The target is PTS sugar transporter subunit IIA from an unclassified Paenibacillus.

Target sequence: MDSELVFLRQNFTTKEEVISFLGQKIYAEGLIRSTEGFIGLVLEREQAAPTAYGNLVAIPHPIIPQSNQTVWAVCTLQQPIDWGDKPVQFICLLSIERNGKEPPAKMYKHLMELVDNSDIIQQILKCETYEEFSRIIVKYKLY

Starting nanobody, numbered sequentially along the chain: DVQLQASGGGSVQAGGSLRLSCVASQNIAGYELVGWYRQVPGSQRERVALIFLGVALFAGSVEGRFTISRDNAKNSIYLQMNNLKPEDSAVYYCRAMGGDDYWGQGTQVTVSS

Here is the predicted structure of the unmutated complex.
Amino acid sequence: MDSELVFLRQNFTTKEEVISFLGQKIYAEGLIRSTEGFIGLVLEREQAAPTAYGNLVAIPHPIIPQSNQTVWAVCTLQQPIDWGDKPVQFICLLSIERNGKEPPAKMYKHLMELVDNSDIIQQILKCETYEEFSRIIVKYKLY
Amino acid sequence: DVQLQASGGGSVQAGGSLRLSCVASQNIAGYELVGWYRQVPGSQRERVALIFLGVALFAGSVEGRFTISRDNAKNSIYLQMNNLKPEDSAVYYCRAMGGDDYWGQGTQVTVSS
Repeated sequence: MDSELVFLRQNFTTKEEVISFLGQKIYAEGLIRSTEGFIGLVLEREQAAPTAYGNLVAIPHPIIPQSNQTVWAVCTLQQPIDWGDKPVQFICLLSIERNGKEPPAKMYKHLMELVDNSDIIQQILKCETYEEFSRIIVKYKLY
Repeated sequence: DVQLQASGGGSVQAGGSLRLSCVASQNIAGYELVGWYRQVPGSQRERVALIFLGVALFAGSVEGRFTISRDNAKNSIYLQMNNLKPEDSAVYYCRAMGGDDYWGQGTQVTVSS
């Protein structure tokens, strides 16, 4: 988990703010060619159905893979926000490798464990530092 | 509002096979999280197999024995269960999620030794 892509207890109020913020951070890490292009693909995917999967978890992703490396950028919020049909407070924006050799099955498995386990999400939402967040990730083997 | 109808459960001896089907009342092609959970009385419902963003994910206890597929043209999700064991006995529930979260009514699988 890259500490440059983990942003805890933020004060965003809309889906678009979170996606724009995380998209800019993914761009800053050199993972995508265009912030506006990437964000546009993520928002296009959101139009089909909101990517809120329950347990306060959202997993926005581009409609077409566009990055040079598969990673996830994480944002937690101080307060839940509306994600179309469900409140969310943990947002994992996926940066999916264009023409990747294999799908990121381990990452997806860990995301589904978060969707299924409210106790883990509640512990994560209390984290104020990357060190605290990282300890939870190690404790539950989500690496 | 989507309704999921699970079927294909039944009784089988250990080592046998069953194929579960789940048919949605509406188009679920945009639902990027679909799959199967199971529950034994007195326990919490546990994940068995999912397709998330086109990737099949399995519980360790069923990996190599079960396969999962979906047919978007038929609004259906399938679970092929091979080499069944008594510990696979449970009610199996299908799930489809892509904003809203829908569950089937369950289908009983019973594996005798």

All structures and changes in binding described here are predictions, not measurements.

The first mutant carries Met97Leu in the binder's CDR3, and predicted affinity falls. Leucine rests against target Tyr53 as methionine does, but binder Leu33 loses its contact with that ring, and binder Gly99 loses its backbone hydrogen bonds to target Pro50 and Lys86. The branched side chain may unsettle its neighbours in this version of the loop.

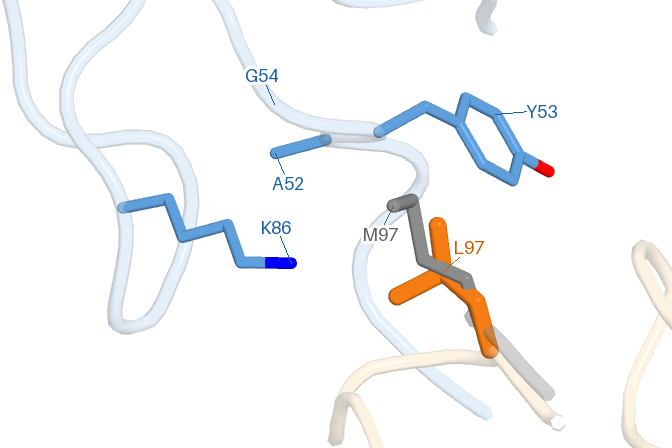
Met97Leu near target Tyr53 and Lys86, with the old side chain gray, the new one orange and target residues blue. In every panel, a dashed line is a polar contact in that particular model; the text goes by what most predictions agree on, which may be fewer bonds.

With Val55Met in CDR2, predicted binding is greatly reduced. Valine sits against target Pro103, Ala105 and Tyr108, whereas the methionine mutant cannot be placed reliably on the target. This patch probably has too little room for a long side chain.

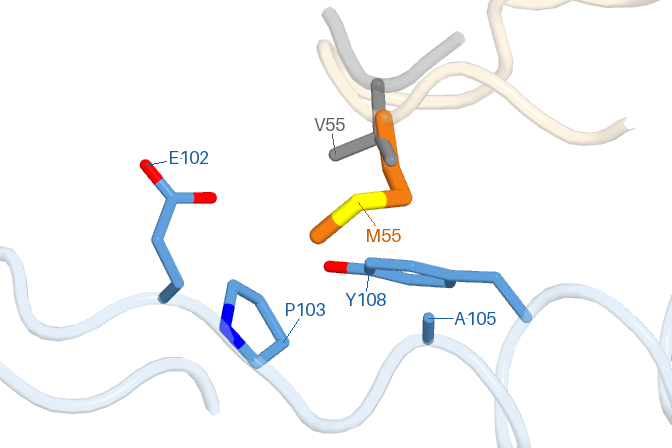
Val55Met beside target Pro103, Ala105 and Tyr108.

Asp100Lys, in CDR3, raises predicted affinity. The aspartate makes a backbone hydrogen bond with target Asp85 but also brings two negative charges close together. Lysine only grazes Asp85, so relief of repulsion is a likelier explanation than any new contact. This mutant becomes the best design so far.

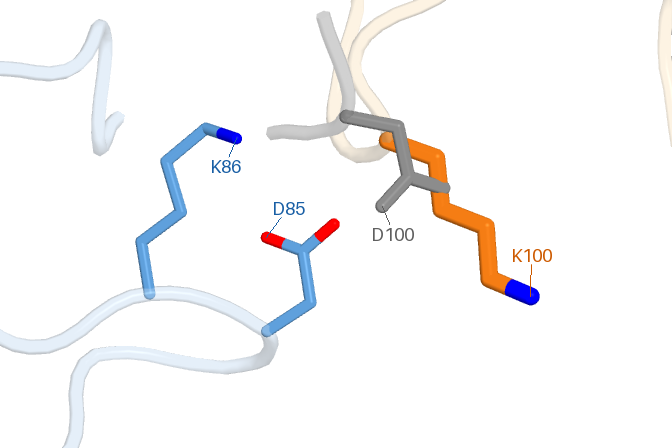
Asp100Lys with target Asp85 and Lys86.

Next door, Gly99Val improves predicted binding and is also carried forward. In the Lys100 design, glycine no longer makes its original hydrogen bonds and only skims target Ala49, Pro50, Ala52 and Asp85. Valine is similarly loose against target Ala48, Ala49, Pro50 and Asp85, while binder Met97 loses contact with target Lys86. These contacts do not explain the gain.

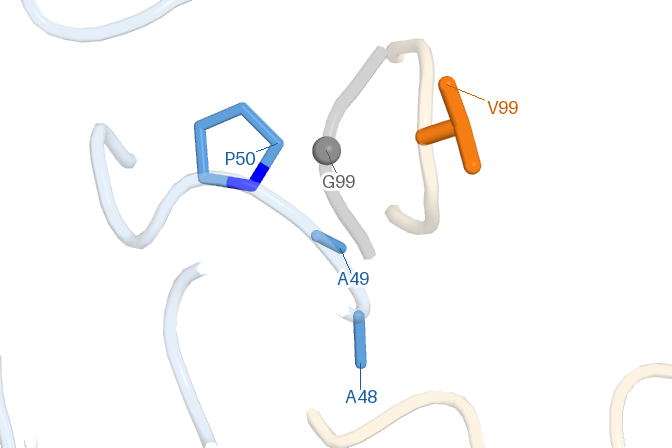
Gly99Val alongside target Ala48, Ala49 and Pro50.

The mutant Leu53Tyr + Lys100Tyr + Asp101Trp is expected to be a much weaker binder, and it yields no trustworthy model of the complex. It replaces a CDR2 leucine lying against target His61 and Tyr108, the lysine near target Asp85, and an aspartate that forms a salt bridge with target Lys86. Three new aromatic side chains may be too bulky, but their effects cannot be separated.

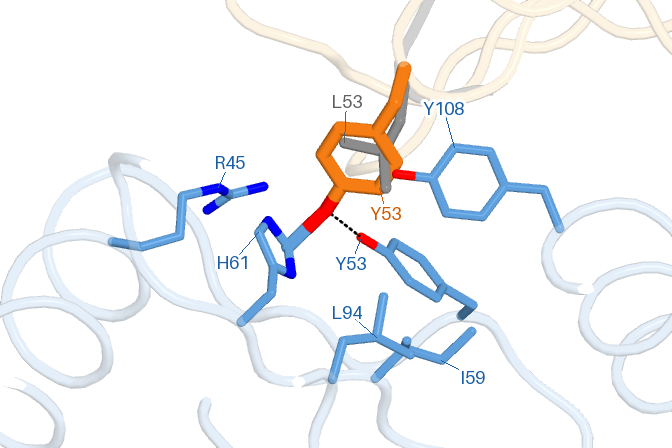
Leu53Tyr among target Arg45, Tyr53, Ile59, His61, Leu94 and Tyr108.

Phe52Tyr in CDR2 leaves predicted binding essentially unchanged. Phenylalanine occupies a hydrophobic site formed by target Tyr53, Ile59, Tyr108 and Met112. Tyrosine keeps these partners except Ile59, and binder Glu32 loses a hydrogen bond to target Tyr53. The hydroxyl seems tolerated without adding anything, and phenylalanine stays.

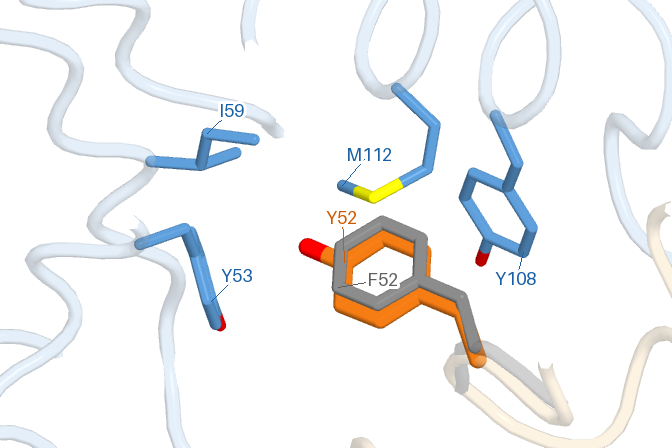
Phe52Tyr amid target Tyr53, Ile59, Tyr108 and Met112.

When Gly98Phe is introduced in CDR3, predicted affinity falls steeply. Glycine scarcely reaches target Ala49, while the ring lies against both Ala49 and Arg45. Elsewhere, binder Leu33 parts from target Tyr53, binder Arg95 loses its hydrogen bond to that residue's backbone, and the salt bridge from binder Asp101 to target Lys86 breaks. The loop as it stands may be unable to house the ring without strain.

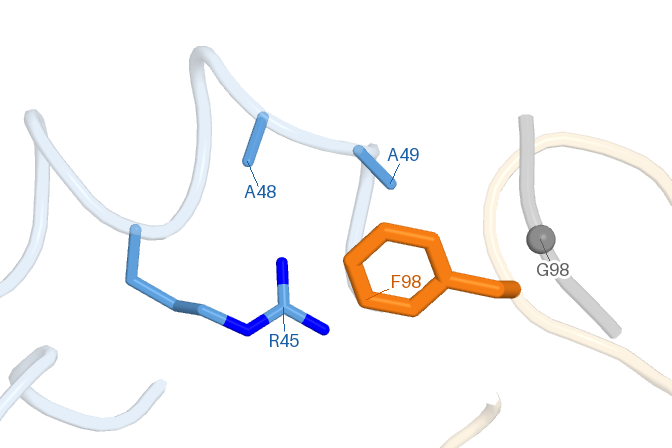
Gly98Phe facing target Arg45, Ala48 and Ala49.

Phe58Tyr makes no appreciable difference to predicted affinity and is not kept. Neither residue holds a persistent contact with the target from this CDR2 position, which probably explains the indifference.

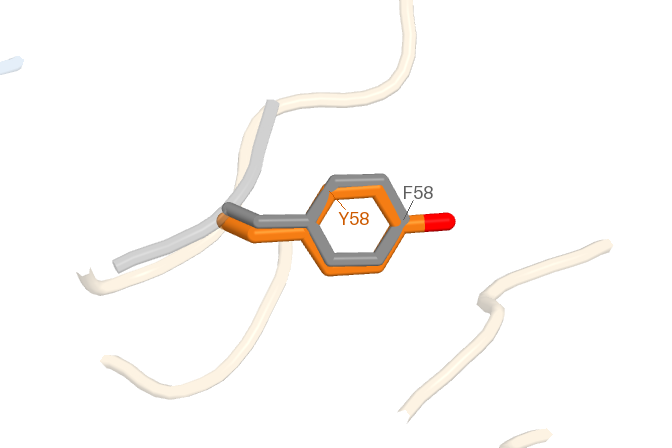
Phe58Tyr, with no target residue near enough to draw.

Leu53Phe sharply reduces predicted binding. The ring retains leucine's contacts with target His61 and Tyr108 and reaches target Leu94 and Ile96 as well. However, binder Leu33 leaves target Met112, and binder Arg95 and Asp101 lose their polar links to target Tyr53 and Lys86. A rigid ring here apparently gains local contact at the expense of the wider fit.

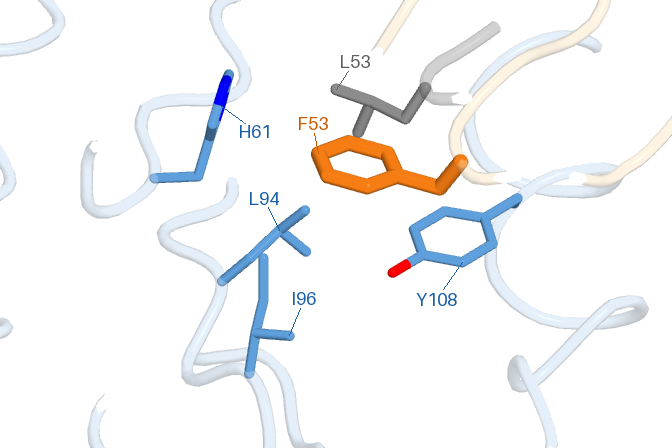
Leu53Phe with target His61, Leu94, Ile96 and Tyr108.

At the same position, Leu53Lys leaves predicted affinity about level. Lysine still lies along target His61 and Tyr108 and adds a hydrogen bond to His61, but its charge approaches that of target Arg45. The binder shifts: its Leu33 meets target Val115, and its Tyr37 touches and hydrogen-bonds to target Asp116. In exchange, binder Phe52, Leu57 and Arg95 lose target Ile59, Tyr108 and Tyr53, respectively. Gains and losses seem to cancel, and leucine is retained.

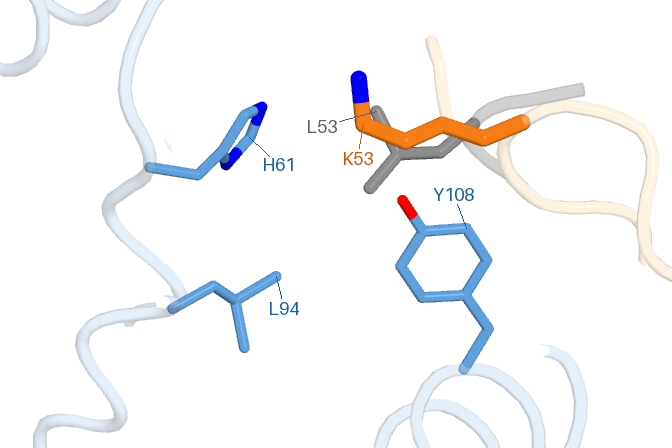
Leu53Lys near target His61, Leu94 and Tyr108.

Val55Thr + Gly98Phe + Val99Gly is expected to be a stronger binder, and becomes the best design so far. Threonine, similar in shape to valine, keeps target Pro103, Ala105 and Tyr108. Phe98 covers target Arg45, Ala48 and Ala49, and the restored Gly99 trades valine's faint contacts for a backbone hydrogen bond to target Lys86. Binder Leu57 exchanges target Met112 for Ala105.

The polar links from binder Arg95 and Asp101 disappear here too, so their loss alone cannot account for the earlier result with Gly98Phe. A flexible glycine next door plausibly lets the ring settle where valine does not, although a contribution from Thr55 cannot be excluded.

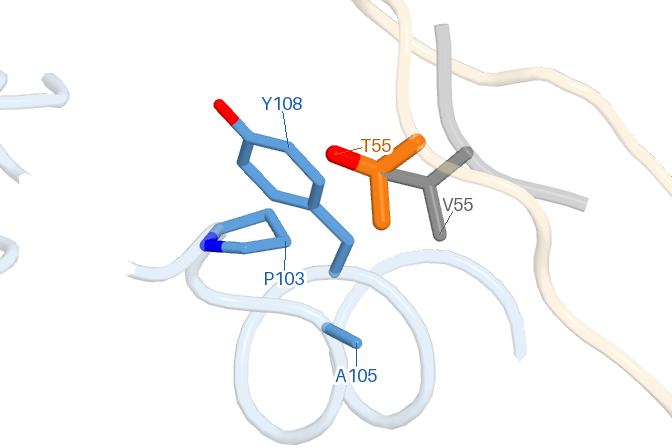
Val55Thr against target Pro103, Ala105 and Tyr108.

On this new background, Phe52Val lowers predicted affinity. Valine keeps target Met112 but gives up Tyr53, Ile59 and Tyr108, while binder Leu57 regains its contact with Met112. A small hydrophobic group appears unable to span the site that the ring fills.

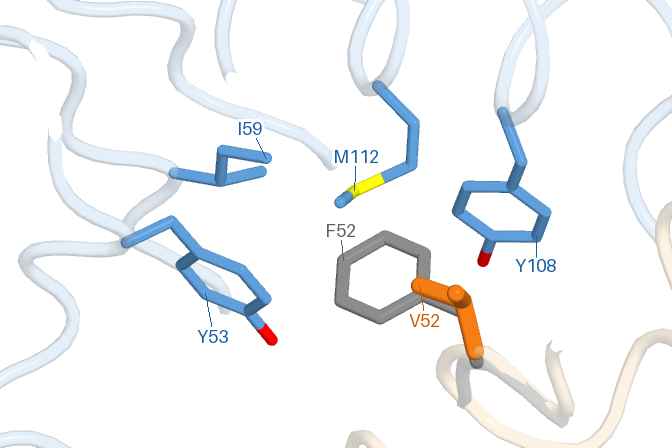
Phe52Val with target Tyr53, Ile59, Tyr108 and Met112.

Predicted binding is severely reduced by Phe52Asn. No dependable bound arrangement emerges, so its contacts are unknown. Asparagine is both short and polar, and presumably supplies neither the reach nor the nonpolar surface that phenylalanine offers this hydrophobic site.

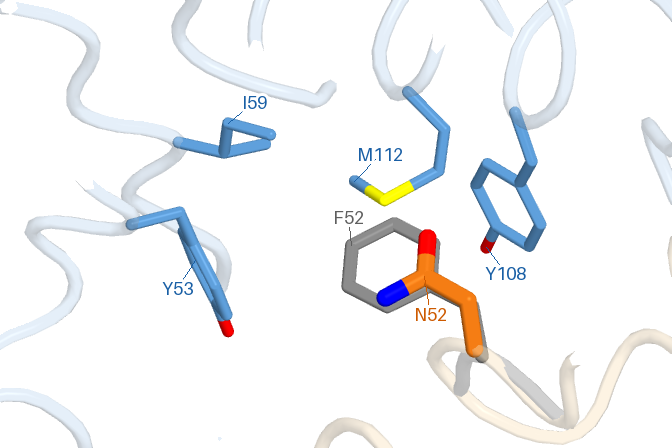
Phe52Asn laid onto the earlier design's pose, with target Tyr53, Ile59, Tyr108 and Met112.

Back in CDR3, Gly99Pro brings a large fall in predicted affinity. The backbone hydrogen bond to target Lys86 gives way to glancing contacts with target Ala48 and Ala49, and binder Glu32 no longer rests against target Arg45. Proline restricts the backbone and lacks an amide hydrogen, so it may prevent the loop shape that suits Phe98.

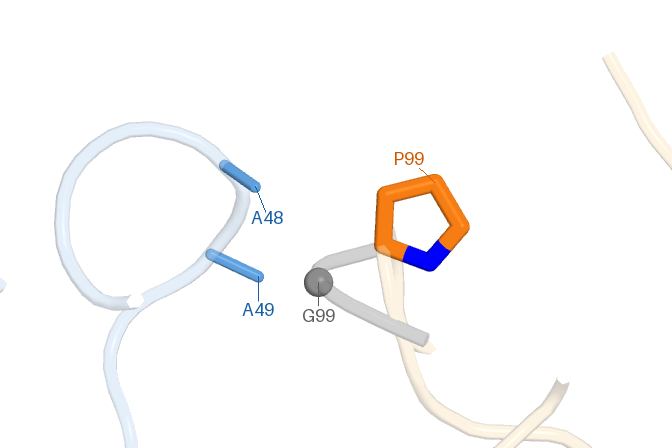
Gly99Pro near target Ala48 and Ala49, with the old binder laid onto the new pose.

For Leu33Tyr in CDR1, predicted binding is much the same, and the mutation is not adopted. Both side chains contact target Tyr53 and Met112, suggesting that there is space for a ring but no extra partner for it.

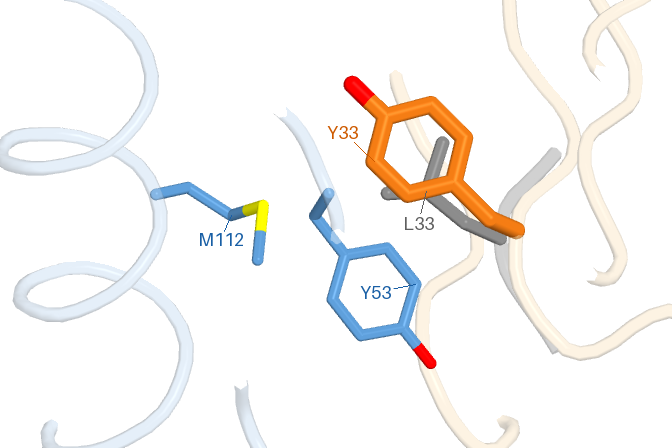
Leu33Tyr beside target Tyr53 and Met112.

With Thr55Val + Phe58Tyr + Met97Leu, predicted affinity holds roughly steady, and the best design so far stands. Each position keeps its target partners: Pro103, Ala105 and Tyr108 for residue 55, a marginal touch of Lys109 for residue 58, and Tyr53 for residue 97. The earlier cost of Met97Leu is not evident, perhaps because the loop has changed or because the other mutations offset it.

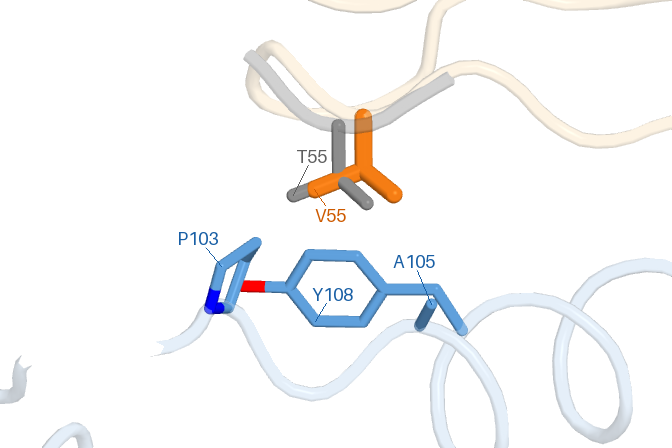
Thr55Val next to target Pro103, Ala105 and Tyr108.

The best design overall carries Val55Thr + Gly98Phe + Asp100Lys relative to the start. It is expected to be a much stronger binder than the starting nanobody, and its interface is modelled with confidence.

Final sequence: DVQLQASGGGSVQAGGSLRLSCVASQNIAGYELVGWYRQVPGSQRERVALIFLGTALFAGSVEGRFTISRDNAKNSIYLQMNNLKPEDSAVYYCRAMFGKDYWGQGTQVTVSS

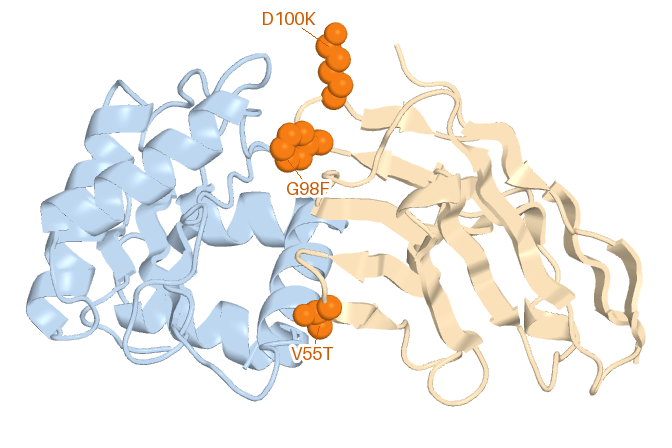
The whole final complex, with the target pale blue, the binder pale orange and side chains that differ from the start as orange spheres.

Against this target, the predictions favor a hydrophobic centre built around an aromatic ring at binder position 52, where phenylalanine spans target Tyr53, Ile59, Tyr108 and Met112. Binder Leu33, Leu50, Leu57 and Met97 extend that surface, with tyrosine tolerated at 33. Position 53 suits a non-aromatic chain, leucine or lysine, against target His61 and Tyr108, and position 55 suits a compact threonine or valine. Salt bridges from binder Glu32 to target Arg45, and from binder Arg47 to target Glu113 and Asp116, complete the modelled interface, though no mutant tests them.

In CDR3, the predictions favor lysine over aspartate at 100, near target Asp85, and phenylalanine at 98 when accompanied by Gly99 and a compact residue at 55. They disfavor small side chains at 52, aromatic rings at 53, methionine at 55, and valine or proline directly after Phe98.